Side-chain substitutions in a minibinder against tRNA 2-thiouridine synthesizing protein B

The starting design is a 90-residue minibinder set against a strand and a helix of tRNA 2-thiouridine synthesizing protein B from Tolumonas. All structures and binding outcomes here are computed, and none has been tested by experiment.

Target sequence, possibly one domain of the protein: MLHVISSSPFAQTTLQNCLEFMQSDDQLVLVQDAVIATAVDKWSSILGNREVYVLHEDLQARALKAKVGKIITMEGYVDLVVTYGSPLCW

Starting binder: SDSLTGTARDADGRVLAREELTRIDASLNRYRNTVELPDGRTAELLVTVDENGRMLEAMPQNPEELRRARPHLDKIMKVAEPLAKQLARQ

Computed backbone of the complex, before any changes:
Amino acid sequence: MLHVISSSPFAQTTLQNCLEFMQSDDQLVLVQDAVIATAVDKWSSILGNREVYVLHEDLQARALKAKVGKIITMEGYVDLVVTYGSPLCW
Amino acid sequence: SDSLTGTARDADGRVLAREELTRIDASLNRYRNTVELPDGRTAELLVTVDENGRMLEAMPQNPEELRRARPHLDKIMKVAEPLAKQLARQ
């Protein structure tokens, strides 16, 4: 199952809710304001070694550098939707 | 009508959930999926479809109740999609 988080974990509880909901074979994508979770110590530590995808465009737009996660393009995100189906968006 | 109903079942025909999709806004292609679980609790998702009625995303509204639906969520969403498609074409 594919999950997409768009809100900052400092503004909404949605990333935490999603992490508690996910099963081990689920996939996680961070877009828009949620990309900050890959770039700050608190949330990059919580994400840890989890396979997390983060949209390159949204990092660039916010001048952020990811400390964790696998950086993907919009084309990479479309490939995930093709592979795992339509997402749950938090 | 502005709503359609369906039932998610397991392989033995047991009811896993009863679902009602209700049109929120036809111009936005958005529907509310109200999912009644066997214990009487309800989970809610907002569902967005494309111009052909294909599901683009689902947005959980009450995470705690949705966690109770998690074991059957794939079957629940398979019931929801044709209902959303039918409503979109009305």

The binder's fifth strand runs alongside the target's C-terminal strand. Binder A58 makes backbone hydrogen bonds with target P87 and C89, and binder M55 makes one to target S86. Binder E57 and M59 rest on target C89, and binder P60 and P63 on target W90.

The binder's helices gather L66, R67, R70 and L73 around target F21. Binder R67 also forms a salt bridge with target E20, while R70 pairs with target D26 and hydrogen-bonds to target Q23. Every substitution below is made in the binder, starting from the incumbent, the best design so far.

1. R70Y+L73V is predicted to be a large loss for binding. In the incumbent both residues lie against target M1 and F21, but this design finds no reliable pose. Tyrosine cannot replace arginine's salt bridge to target D26, and valine has less reach than leucine, so either could be responsible.

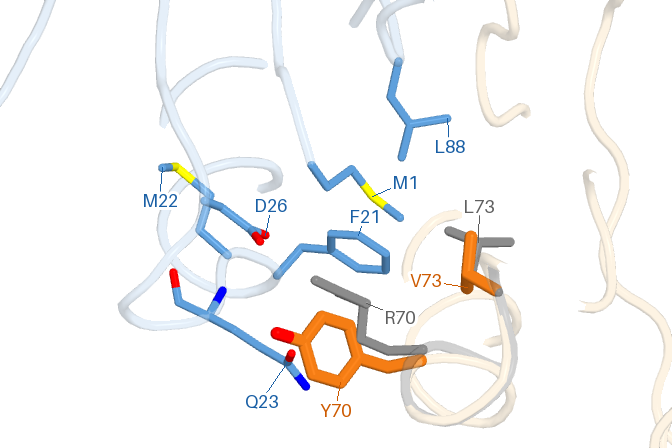
R70Y+L73V laid onto the incumbent's pose near target M1, F21, Q23 and D26, with old side chains gray, new ones orange and target residues blue. Only one of the repeated predictions is pictured each time, with dashes for its possible hydrogen bonds; the text counts only contacts that most of the models share.

2. The computed outcome of L45M+M55V is no real change in binding to the target. Binder position 45 gives up a marginal contact with target L88. V55 keeps the hydrogen bond to target S86, which does not involve its side chain. The incumbent stands.

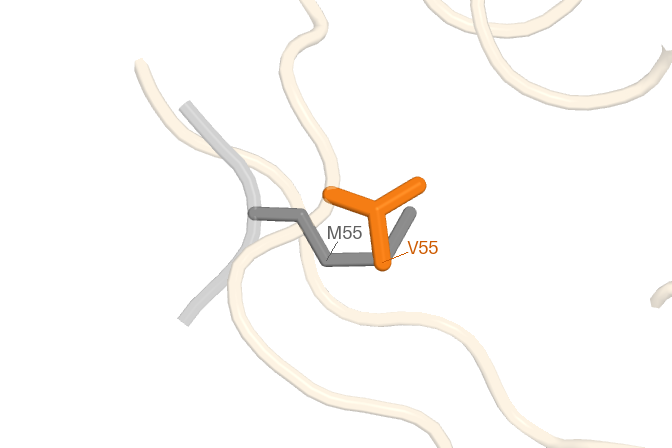
M55V, with no target residue near enough to draw.

3. Where A58V+P60Y is made, the binder's predicted affinity falls steeply. A58 pairs with the target strand and P60 lies on target W90, whereas the new design cannot be placed with confidence. Added bulk at either position may prevent the two strands from meeting.

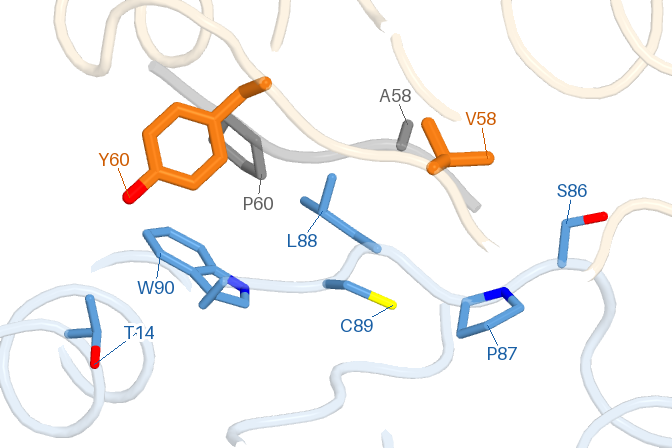
A58V+P60Y with target T14 and S86 through W90.

4. A43V appears, in the model, to impair binding severely. A43 sits in the binder's fourth strand and has no stable contact with the target, so the contacts do not explain why the pose becomes uncertain. A branched side chain may disturb the binder's own packing.

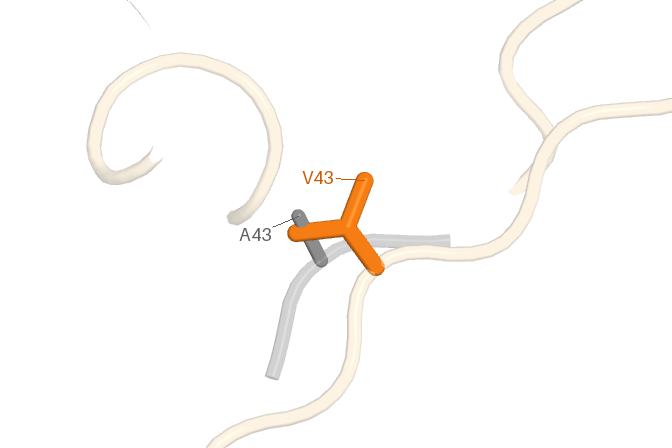
A43V, with no target residue within drawing range.

5. What L56K+L73R produces is much weaker predicted binding. Binder L56 grazes target S86 and P87, and L73 packs against target M1 and F21. With both leucines replaced by charged residues, no dependable pose emerges. A charge seems ill suited to the nonpolar M1 and F21, although the two effects cannot be separated.

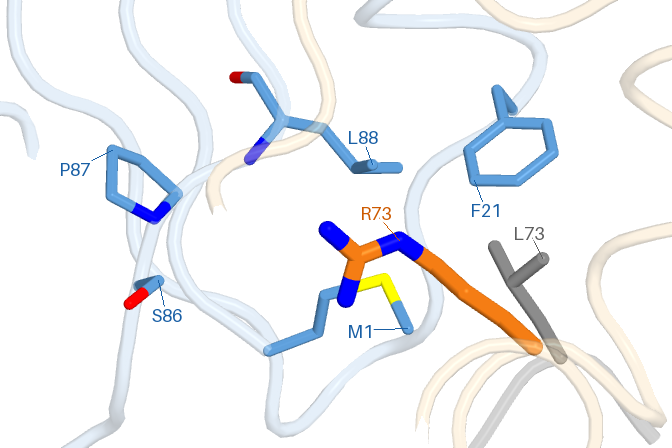
L73R superimposed on the incumbent's pose, with target M1, F21, S86, P87 and L88.

6. L56V+R70Q is a heavy loss for modelled binding. The light contact of L56 with the target strand and the network around R70 give way to an unresolved interface. Glutamine can hydrogen-bond, but it is shorter than arginine and offers no charge to target D26. Either substitution may contribute.

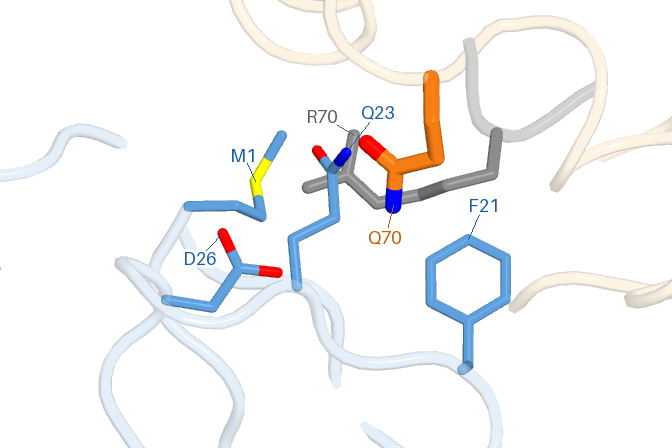
R70Q with target M1, F21, Q23 and D26.

7. The predicted outcome of L56T is a loss of binding to the target. Threonine brushes target S86 and P87 just as leucine does, so the contacts leave the decline unexplained. The larger, nonpolar leucine may better support the edge of the binder's sheet.

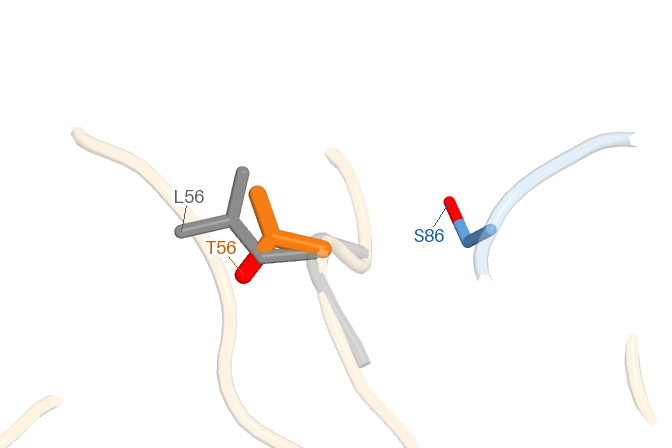
L56T beside target S86.

8. Where L73D is made, computed affinity drops sharply. Leucine's packing on target M1 and F21 is replaced by no trustworthy pose. Since this substitution comes alone, it suggests that a short, charged side chain, costly to strip of water, is a poor partner for this hydrophobic patch.

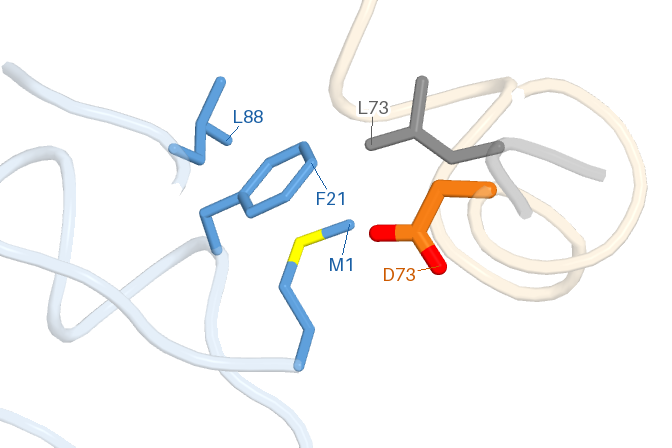
L73D with target M1, F21 and L88.

9. R70T is expected to impair binding greatly. Arginine extends from the binder's first helix across target M1 and F21 to Q23 and D26, while the threonine design has no settled position. Threonine is probably too short for these contacts, and it also favors helices less.

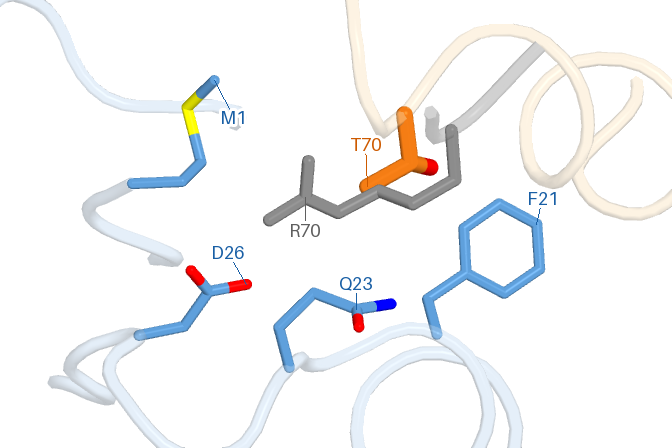
R70T with target M1, F21, Q23 and D26.

10. What R70K produces in the model is far weaker binding. Lysine keeps the charge and much of the length, yet no convincing pose remains. Together with R70T, this suggests that the site depends on arginine's flat guanidinium group, which can both pack on target F21 and donate several hydrogen bonds.

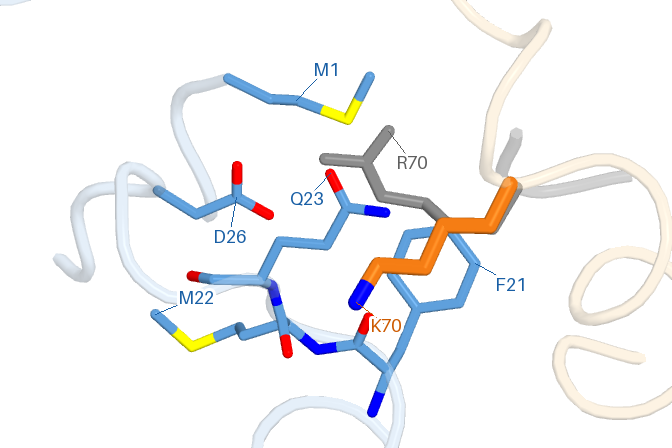
R70K overlaid on the incumbent's pose, with target M1, F21, M22, Q23 and D26.

11. E57L+L66Y is a major predicted loss for binding. Binder E57 lies on target C89 and L66 on target F21, and the substituted design fails to dock reliably. Tyrosine may crowd F21, or leucine may suit the strand less well than glutamate; the pair does not distinguish these.

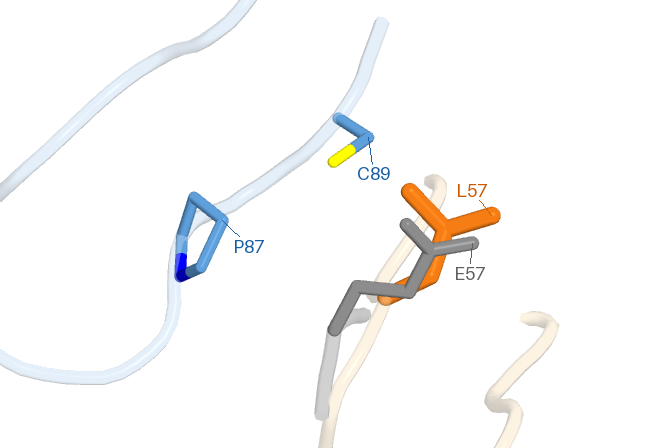
E57L placed on the incumbent's pose, with target P87 and C89.

12. The modelled outcome of P60V is a gain in binding to the target. Proline contacts only target W90. Valine keeps that contact, adds packing on target L88 and forms a backbone hydrogen bond with target C89. Unlike proline, it has an amide hydrogen to donate, and its branched shape favors a strand, so the gain plausibly comes from extended strand pairing and the added packing. This design becomes the incumbent.

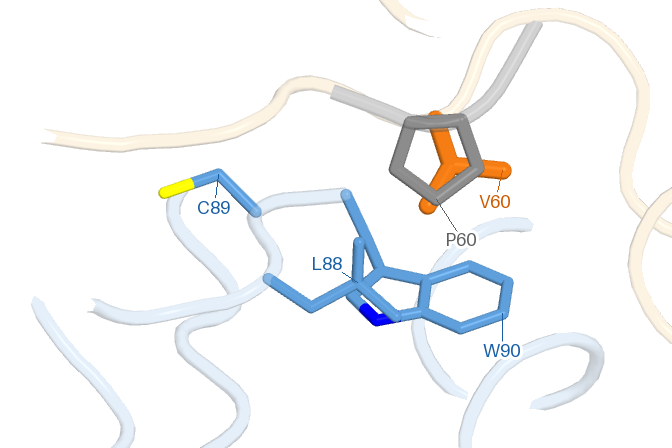
P60V with target L88, C89 and W90.

13. Where V60I+R67H is made, predicted affinity declines steeply. Isoleucine retains valine's packing and backbone bond, and histidine touches target E20 and F21 as arginine does in the incumbent. The contacts therefore give no explanation. An extra carbon at position 60 or the loss of charge near target E20 could matter.

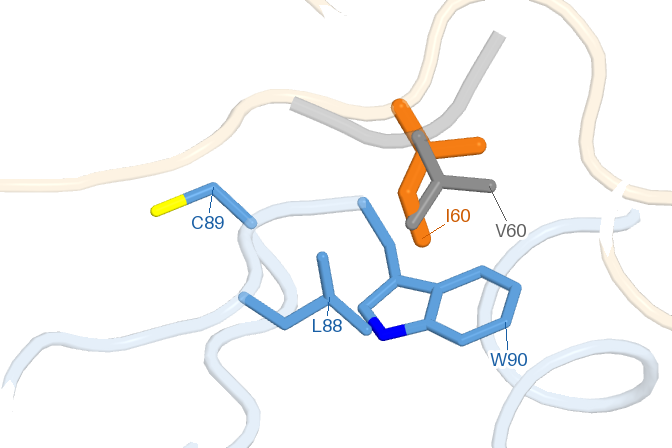
V60I with target L88, C89 and W90.

14. M59Q+V60F appears to impair computed binding badly. In the incumbent these neighbors cover target L88, C89 and W90, but their replacements yield no credible pose. An aromatic ring may be too large at position 60, as in design 3, though both designs carry a second substitution.

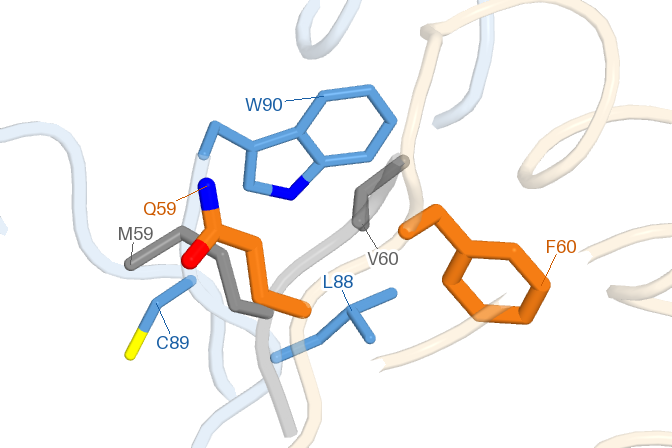
M59Q+V60F laid over the incumbent's pose, with target L88, C89 and W90.

15. What V60I+L73K produces is much weaker modelled binding. Neither the strand contacts of V60 nor the packing of L73 on target M1 and F21 can be recovered with confidence. Design 13 holds a pose with I60, which casts suspicion on the lysine without clearing the isoleucine.

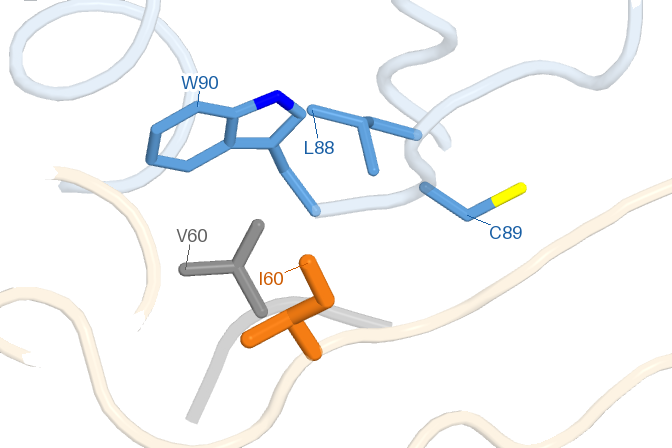
V60I beside target L88, C89 and W90.

16. M77L is predicted to be binding-neutral. Neither methionine nor leucine at this position in the binder's second helix holds a lasting contact with the target, and the two are similar in size and character. The substitution is not kept at this step.

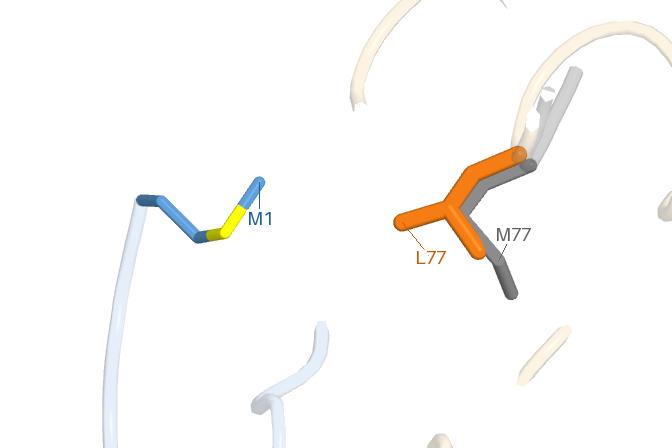
M77L with target M1.

17. The expected outcome of L66M+L73I is a gain in binding to the target. Flexible M66 keeps the contact with target F21 and also reaches target W90, while I73 stays on target M1 and F21. Binder P63 gains target T14. Binder R70 trades its bonds to target Q23 and D26 for hydrogen bonds to the backbone of target F21 and M22. A closer hydrophobic fit is a likely cause, but neither substitution is tested alone. Both enter the incumbent.

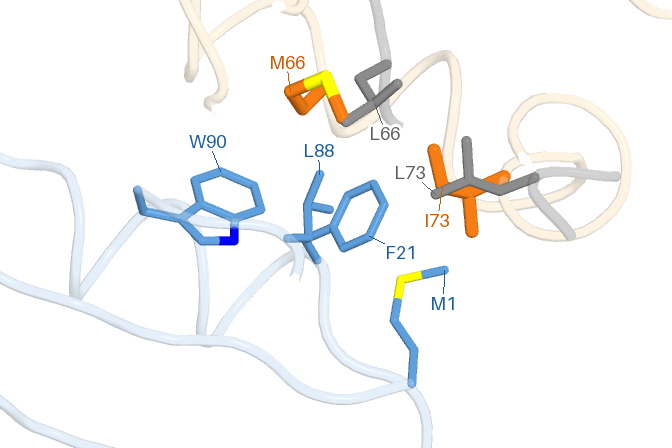
L66M+L73I with target M1, F21, L88 and W90.

18. Where M59R+M77L is made, predicted affinity climbs. R59 keeps methionine's contact with target C89 but loses target W90, and L77 now just reaches target M1. These small changes hardly explain the gain. M77L alone is neutral in design 16, which hints at a role for the arginine, but the surrounding residues have since changed. Both substitutions are kept.

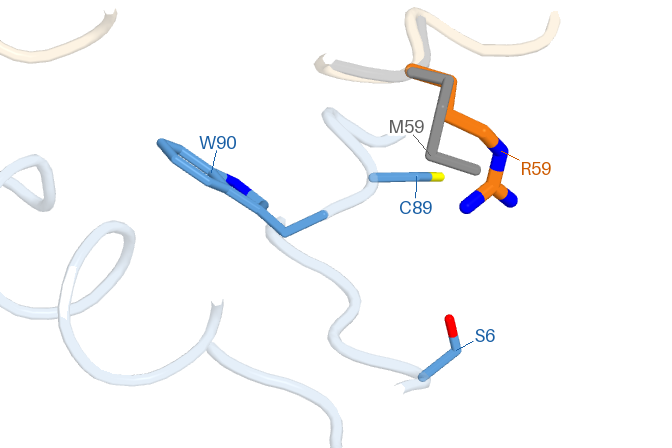
M59R with target S6, C89 and W90.

Design 18 is the best overall. It carries M59R+P60V+L66M+L73I+M77L, has a confidently modelled interface and is predicted to bind far better than the starting design.

Final binder: SDSLTGTARDADGRVLAREELTRIDASLNRYRNTVELPDGRTAELLVTVDENGRMLEARVQNPEEMRRARPHIDKILKVAEPLAKQLARQ

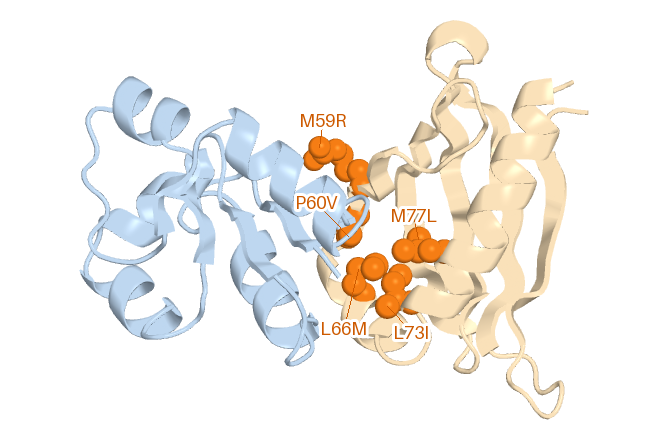
The final complex, with the target pale blue, the binder pale orange and the side chains that differ from the start as orange spheres.

Against this target, the predictions favor a binder that pairs a strand with target S86 through W90 and covers target M1 and F21 with helical side chains. Binder positions 55, 56, 58 and 60 supply the strand's hydrogen bonds, with E57 and R59 resting on target C89. Position 60 does best with valine, which offers a backbone amide and compact packing on target L88 and W90. Larger residues there fare poorly, though always alongside another substitution.

In the helices, the favored arrangement has P63 against target T14, N17 and W90, a flexible methionine at 66 spanning target F21 and W90, and an aliphatic leucine or isoleucine at 73 on target M1 and F21. Position 70 needs arginine, which finally bonds to the target backbone; even lysine is no substitute. The predictions argue against charge at 73, threonine at 56 and valine in place of A43, although that alanine has no steady contact with the target.